Student: The target is the antirestriction protein from Burkholderiales: MPETTQAESLVPVARLVSDAERMDFLPFYFGPRLMALGEHEVYCWMGELCKDYRGGFWNFYEVSNGGFYMAPATAQRFQVAVEGNGFEGELSADAAGIVATLFTLSHLCFAEGAKGDGGAALVDSFHALRDFVSTHPEAALILRAID

The starting antibody Fv is: VH: EVQLVQSGAEVKKPGASVKVSCKASGYTITSYEIYWVRQAPGQGLEWIGEINPQRGATNFNEKFKSRATLTVDTSTSTAYLELSSLRSEDTAVYYCARLRRRDYWGQGTLVTVSS VL: DIQMTQSPSSLSASVGDRVTITCKASQNIRRQLAWFQQKPGKAPKGLIRSVSRLLSGVPSRFSGSGSGTDFTLTISSLQPEDFATYYCQQSYATPWTFGQGTKVEIK

Here is the predicted structure of the unmutated complex.
Amino acid sequence: MPETTQAESLVPVARLVSDAERMDFLPFYFGPRLMALGEHEVYCWMGELCKDYRGGFWNFYEVSNGGFYMAPATAQRFQVAVEGNGFEGELSADAAGIVATLFTLSHLCFAEGAKGDGGAALVDSFHALRDFVSTHPEAALILRAID
Amino acid sequence: EVQLVQSGAEVKKPGASVKVSCKASGYTITSYEIYWVRQAPGQGLEWIGEINPQRGATNFNEKFKSRATLTVDTSTSTAYLELSSLRSEDTAVYYCARLRRRDYWGQGTLVTVSS
Amino acid sequence: DIQMTQSPSSLSASVGDRVTITCKASQNIRRQLAWFQQKPGKAPKGLIRSVSRLLSGVPSRFSGSGSGTDFTLTISSLQPEDFATYYCQQSYATPWTFGQGTKVEIK
Repeated sequence: MPETTQAESLVPVARLVSDAERMDFLPFYFGPRLMALGEHEVYCWMGELCKDYRGGFWNFYEVSNGGFYMAPATAQRFQVAVEGNGFEGELSADAAGIVATLFTLSHLCFAEGAKGDGGAALVDSFHALRDFVSTHPEAALILRAID
Repeated sequence: EVQLVQSGAEVKKPGASVKVSCKASGYTITSYEIYWVRQAPGQGLEWIGEINPQRGATNFNEKFKSRATLTVDTSTSTAYLELSSLRSEDTAVYYCARLRRRDYWGQGTLVTVSS
Repeated sequence: DIQMTQSPSSLSASVGDRVTITCKASQNIRRQLAWFQQKPGKAPKGLIRSVSRLLSGVPSRFSGSGSGTDFTLTISSLQPEDFATYYCQQSYATPWTFGQGTKVEIK
């Protein structure tokens, strides 16, 4: 959001993408060349991070500052373990999805298919999503998980 | 099928007001902001303002803030732009739009202000 | 207000040509830049948001690039339906200003 806007929200807000708008989400945010890989990577990261993840339906979210994420559509809480930094903790499906999405965006920004402006857009989305995390109820856990 | 259908052309005298309607169908009007843009004959595009229909919050181009009012009637799924104290410079086609991953635009409403 | 200056103001091209339109902002707008297409007597149509993200239903021959103050819209192989006026718009600081337009005409 622009700094000079007198928007009703100075804090980023997430909005659930409706069923009617789901088909446009992945091509828009990941771009046509990376949308299949991006979606696959999110699910792969979820499976890598959460031993108790067993698939299911995912919600798509847009953040008012240009960020986006995907998260399992469940009230289940997940035991998240990040091998590289030693993080272990319990997160909501929403928070775990944010973590999986952040790992995906970080990885894809440097992929061969993300060179040029496509990659720049993914970098923007990463930073926007990370900014959104600072206002999330589970911010401390999310930030440690992605360290 | 998402559609935005605007009210018909208006001819007004300087000093009058105009109220342009924009009826939304094919989606829930409270889910997306409504933008208002105008285009004077032979000229480019000018942003007027926007309204968040769920909260009623508005954001205006300062040029119009004292004369423009944006509202939404959720029961009829209709957005309104009211522009007061009209001048000849306000002669333009006025558009409403929903601008996201897909663009939907009204057909435009010509407002002519002549003495 | 942030001024958006497009170049050229008009151009003539043939079907199949690669067309490039530039847009310069009077100050750094990061990547808060959109492109619109407008045909005579019709409402504008969004093409691109955030420099390079194509809107749904926009053909892949359209692409955008740039950051900061200098931005480009490219049509890789011009089609008959692409003869129109093109506008850039910044959404970095209110008011959201448009460029003056670039008219693409048949040669």

Tutor: Every structure and binding effect here is a computed prediction, not a measurement.

Student: Numbering each chain sequentially, could VL T94S give the binder a tighter hold?

Tutor: No, the predicted hold stays similar. Neither threonine nor serine makes steady target contact at this CDR-L3 position, so the starting design remains the current lead.

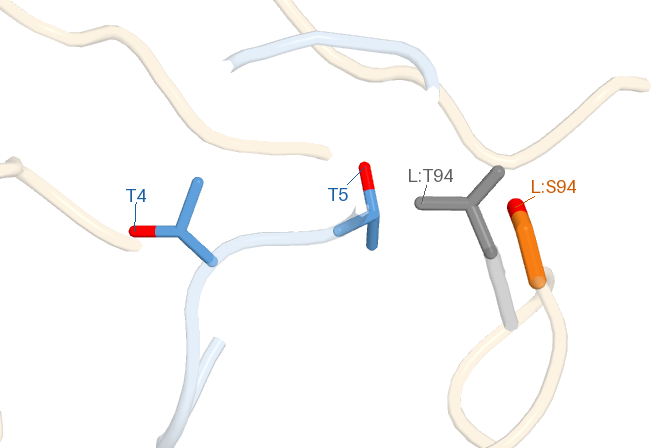
VL T94S near target T4 and T5, with the old side chain gray, the new one orange and target residues blue. The close-ups each come from a single predicted structure, whose polar contacts are dashed; a bond that most other predictions lack is treated as absent in the text.

Student: Imagine the current lead with only VL R53Y. How would its affinity compare?

Tutor: Far lower, by prediction. In CDR-L2, R53 lies against target F28, Y29 and A121, hydrogen bonding to S125 and the backbone of F28 and Y29. Tyrosine probably cannot reproduce that network, but the variant has no reliable pose, so its contacts are unknown.

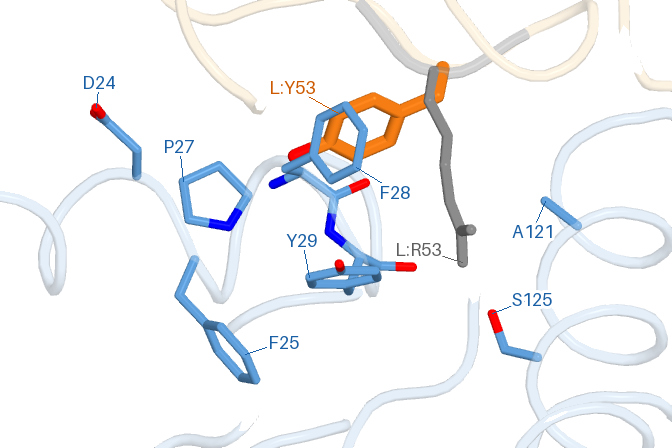
VL R53Y laid onto the earlier pose, near target F28, Y29, A121 and S125.

Student: Is VH R101L neutral for binding?

Tutor: No, it is predicted to be highly beneficial, and becomes the current lead. This CDR-H3 arginine forms salt bridges with target E21 and E62, but sits near positive R15 and against F25 and F28. Leucine gives up the bridges and nestles among V17, D24, F25, F28, Y29 and E62. That largely hydrophobic patch seems to suit an uncharged side chain better.

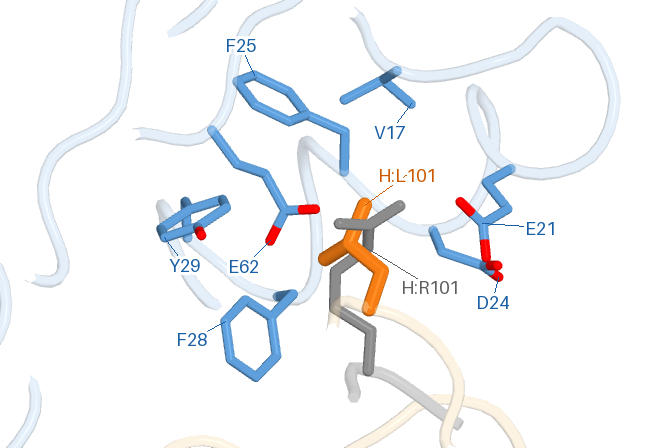
VH R101L among target V17, E21, D24, F25, F28, Y29 and E62.

Student: Could VH Y32G + VH N52D tighten the hold?

Tutor: Yes, the modeled hold is tighter, and both edits join the current lead. In CDR-H1, glycine loses the tyrosine's hydrogen bond to target E21. In CDR-H2, aspartate turns a glancing contact with target R15 into a salt bridge. VH R100 also gains hydrogen bonds to the backbone of target R15 and L16. Charge pairing and extra room could both help, but this variant cannot separate them.

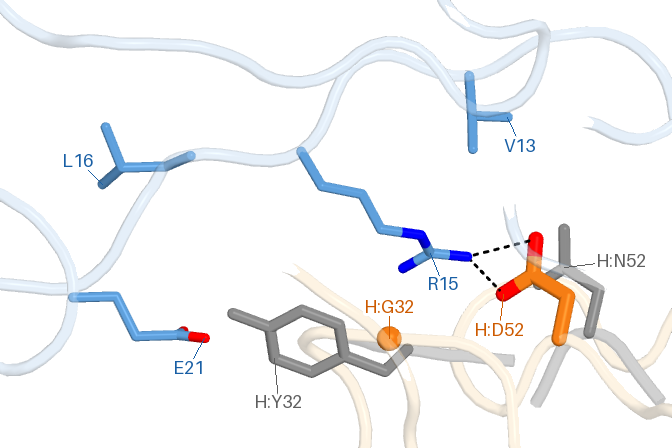
VH Y32G + VH N52D with target V13, R15, L16 and E21.

Student: How would affinity compare with VH S31N + VL R31E?

Tutor: It is predicted to be lower. VH 31, in CDR-H1, only grazes the target with either residue. VL R31, in CDR-L1, forms salt bridges with target D117 and D124, whereas glutamate loses them and puts negative charge beside D124. That reversal is a plausible cause, though neither edit is isolated.

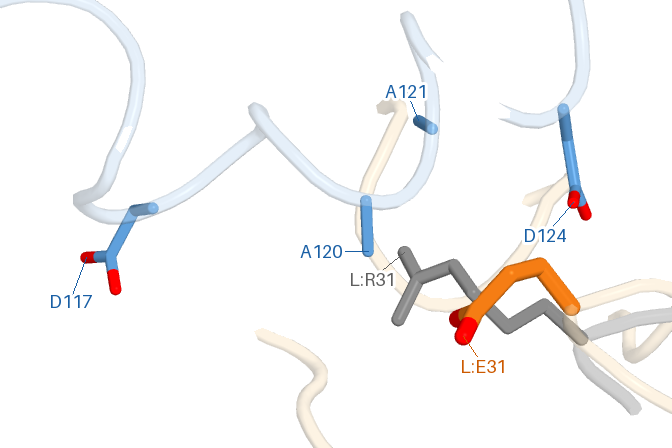
VL R31E near target D117, A120, A121 and D124.

Student: Is VH S31D a neutral change?

Tutor: No, it is computed to be beneficial, and carries forward into the current lead. Like serine, aspartate only brushes target R15, and VH L101 loses a backbone hydrogen bond to target E21, so the contacts do not explain the gain. Longer-range attraction to R15 is one possibility.

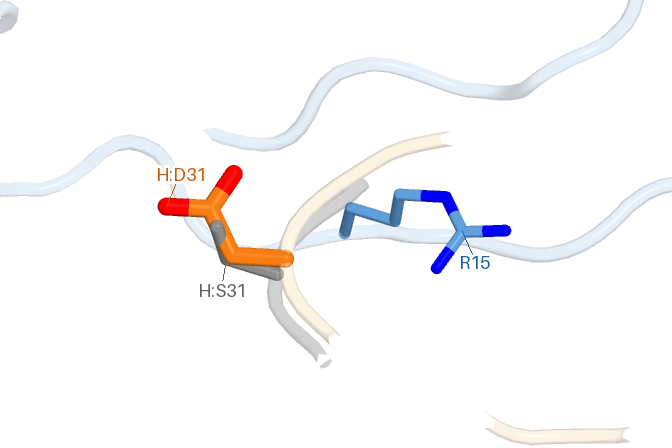
VH S31D beside target R15.

Student: Could VH R55N + VL R53Y give a tighter hold?

Tutor: No, the predicted hold is far looser, and the pose shifts. VH R55, in CDR-H2, rests on target V13 and hydrogen bonds to the backbone of E8 and V11, while the shorter asparagine makes no steady contact. VL Y53 still touches target F28 and A121 but lacks the arginine's hydrogen bonds. Since VL R53Y fares badly alone, the cost of VH R55N is unclear.

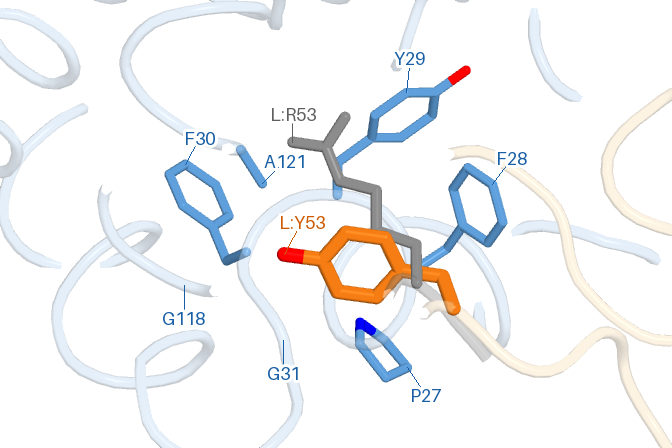
VL R53Y near target F28, Y29 and A121.

Student: Imagine VH G32F as the only difference. What happens to affinity?

Tutor: The prediction is much lower affinity. Glycine skims target R15, and phenylalanine merely skims E21. Meanwhile VH R100 loses its hydrogen bonds to the backbone of target R15 and L16, and its charge sits unfavorably near R15. The ring may keep R100 from settling into place.

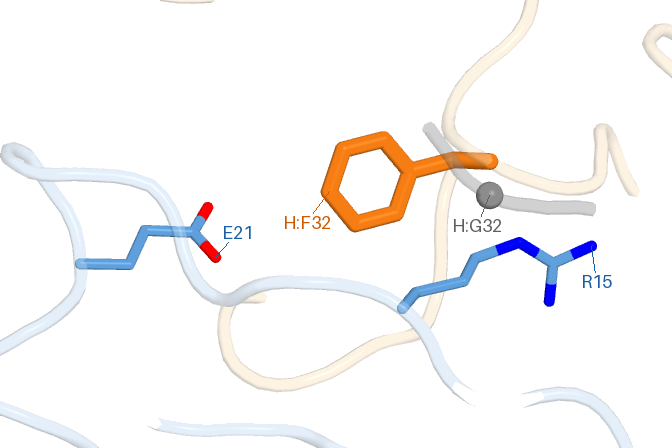
VH G32F with target R15 and E21.

Student: Is restoring the tyrosine, VH G32Y, neutral?

Tutor: No, it is predicted to be detrimental, though less so than phenylalanine. Tyrosine regains its hydrogen bond to target E21, which may soften the loss, but VH R100 again loses its backbone bonds and faces the charge of target R15. This suggests that glycine helps in its own right, by leaving room.

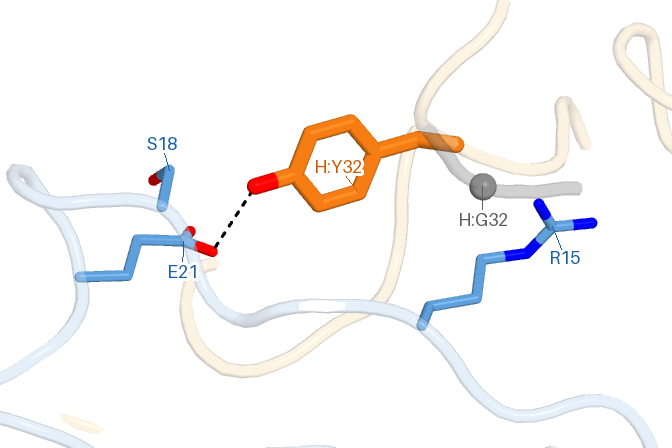
VH G32Y with target R15, S18 and E21.

Student: Could VL R31W strengthen the hold?

Tutor: No, the modeled hold stays similar, so the current lead stands. The salt bridges to target D117 and D124 go, and in a shifted pose tryptophan lies against D124, H127 and A128 and hydrogen bonds to the N65 backbone. VL R30 gains a salt bridge with target D131. The new contacts may offset the lost ones.

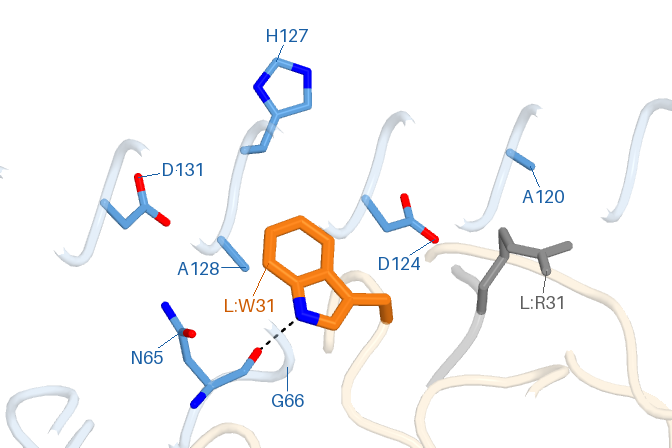
VL R31W with target N65, D124, H127, A128 and D131.

Student: How would a version with VH L101P compare in affinity?

Tutor: Its expected affinity is far lower. Leucine fills the patch around target V17, F25, F28 and Y29. Proline has less reach and constrains the backbone, so it may underfill the site or distort CDR-H3. That is tentative, because the variant cannot be placed on the target with confidence.

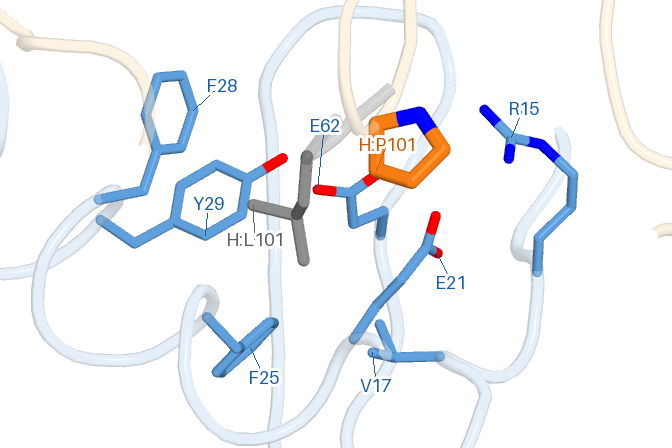
VH L101P near target V17, F25, F28, Y29 and E62.

Student: Is VL S91I neutral as far as binding goes?

Tutor: Yes, it is predicted to be neutral, and is not kept. Neither serine nor isoleucine steadily touches the target from this CDR-L3 position, so the added hydrophobic bulk apparently finds no partner.

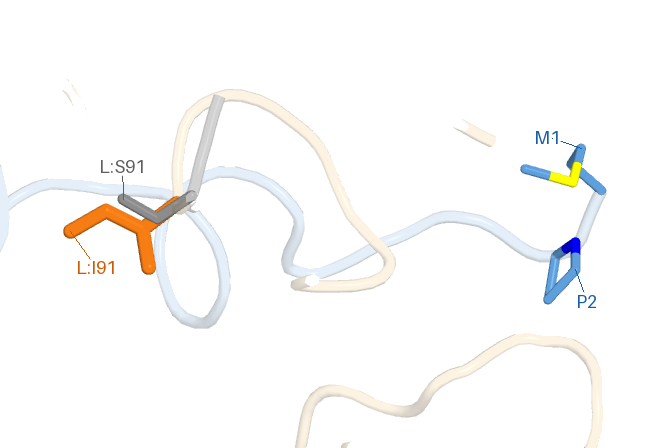
VL S91I with target M1 and P2.

Student: Could VH R98Y + VH R100S make the binder hold tighter?

Tutor: No, the computed hold is far looser. In CDR-H3, R98 forms a salt bridge with target E21, which tyrosine hardly reaches. R100 pairs with target E62 and bonds to the backbone of R15 and L16, while serine offers only a hydrogen bond to E21. The pose shifts, and VH D52 loses its bridge to target R15. The arginines probably anchor this region, though their separate shares are unknown.

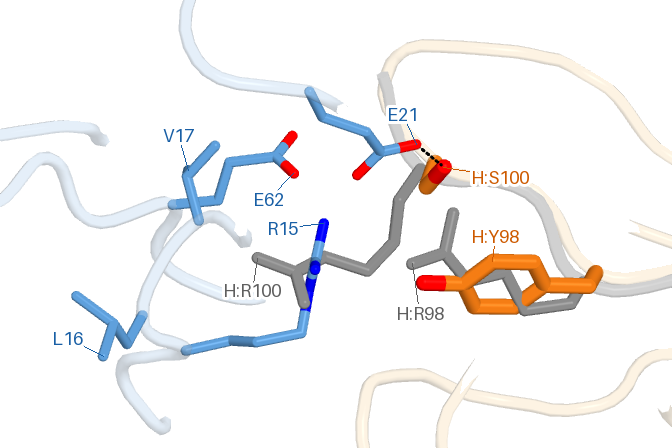
VH R98Y + VH R100S with target R15, L16, V17, E21 and E62.

Student: Imagine VH D52Y + VH T58E. Where would affinity stand?

Tutor: Below the current lead's, by prediction. Tyrosine trades the salt bridge with target R15 for contact with L10, and VH R55 now sits near the like charge of R15. Also in CDR-H2, T58 grazes target S9, while glutamate makes no steady contact. Losing the acidic partner for R15 is a likely cause, but the edits come together.

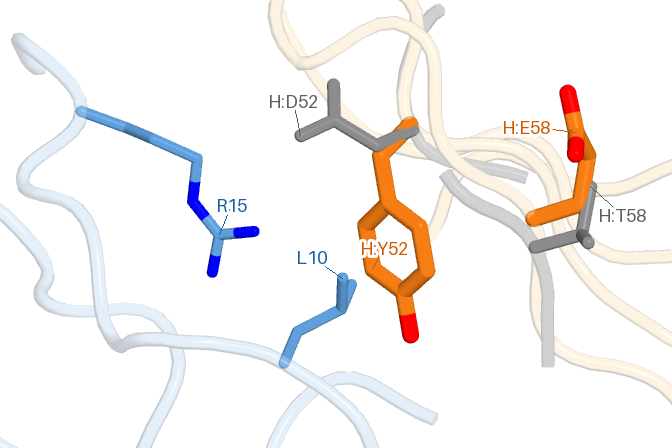
VH D52Y + VH T58E with target L10 and R15.

Student: Is VL R31K a neutral swap?

Tutor: No, it is predicted to be detrimental. Lysine keeps the salt bridge with target D124 but loses the arginine's contacts with D117 and A120, and the pose shifts. Since tryptophan is tolerated here, breadth of contact may matter more than positive charge alone.

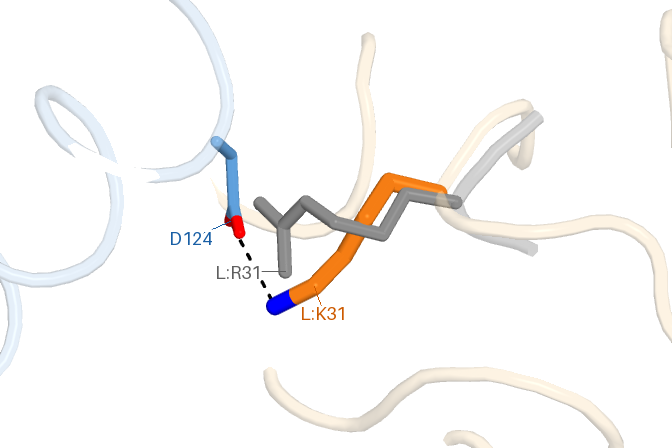
VL R31K beside target D124, with the old binder laid onto the new pose.

Student: Which design is best overall?

Tutor: The one carrying VH S31D + VH Y32G + VH N52D + VH R101L. It is predicted to bind far better than the start, with a confidently modeled interface.

Its sequence is: VH: EVQLVQSGAEVKKPGASVKVSCKASGYTITDGEIYWVRQAPGQGLEWIGEIDPQRGATNFNEKFKSRATLTVDTSTSTAYLELSSLRSEDTAVYYCARLRLRDYWGQGTLVTVSS VL: DIQMTQSPSSLSASVGDRVTITCKASQNIRRQLAWFQQKPGKAPKGLIRSVSRLLSGVPSRFSGSGSGTDFTLTISSLQPEDFATYYCQQSYATPWTFGQGTKVEIK

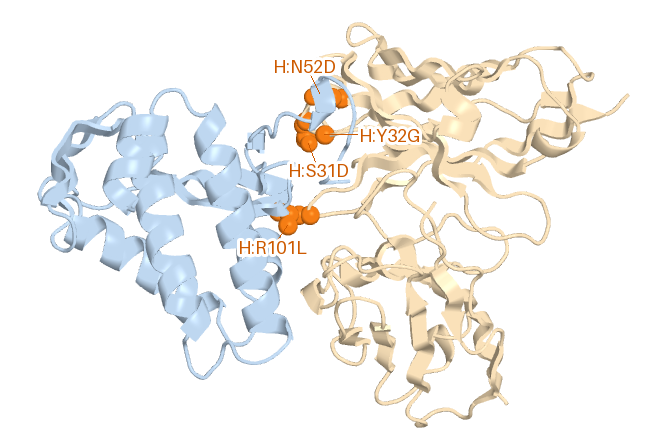
The final complex, with the target pale blue, the binder pale orange and side chains that differ from the start as orange spheres.

Student: What does this target want from a binder?

Tutor: The predictions favor leucine at VH 101, filling the hydrophobic patch of target V17, F25, F28 and Y29. Around target R15, they favor aspartates at VH 52 and VH 31, with glycine at VH 32 apparently leaving room for VH R100.

They also favor keeping the arginines that reach acidic groups and exposed backbone: VH R98 at target E21, VH R100 at E62 and the R15 and L16 backbone, and VL R53 at Y29, A121 and S125. VH R55 and VH R102 contribute modeled contacts too, but neither is tested alone. VL 31 suits arginine, facing target D117 and D124, and tolerates tryptophan.

They argue against arginine or proline at VH 101, aromatic rings at VH 32, tyrosine at VL 53, and lysine or probably glutamate at VL 31. The edits at VL 91 and VL 94, which make no steady target contact, offer no predicted gain.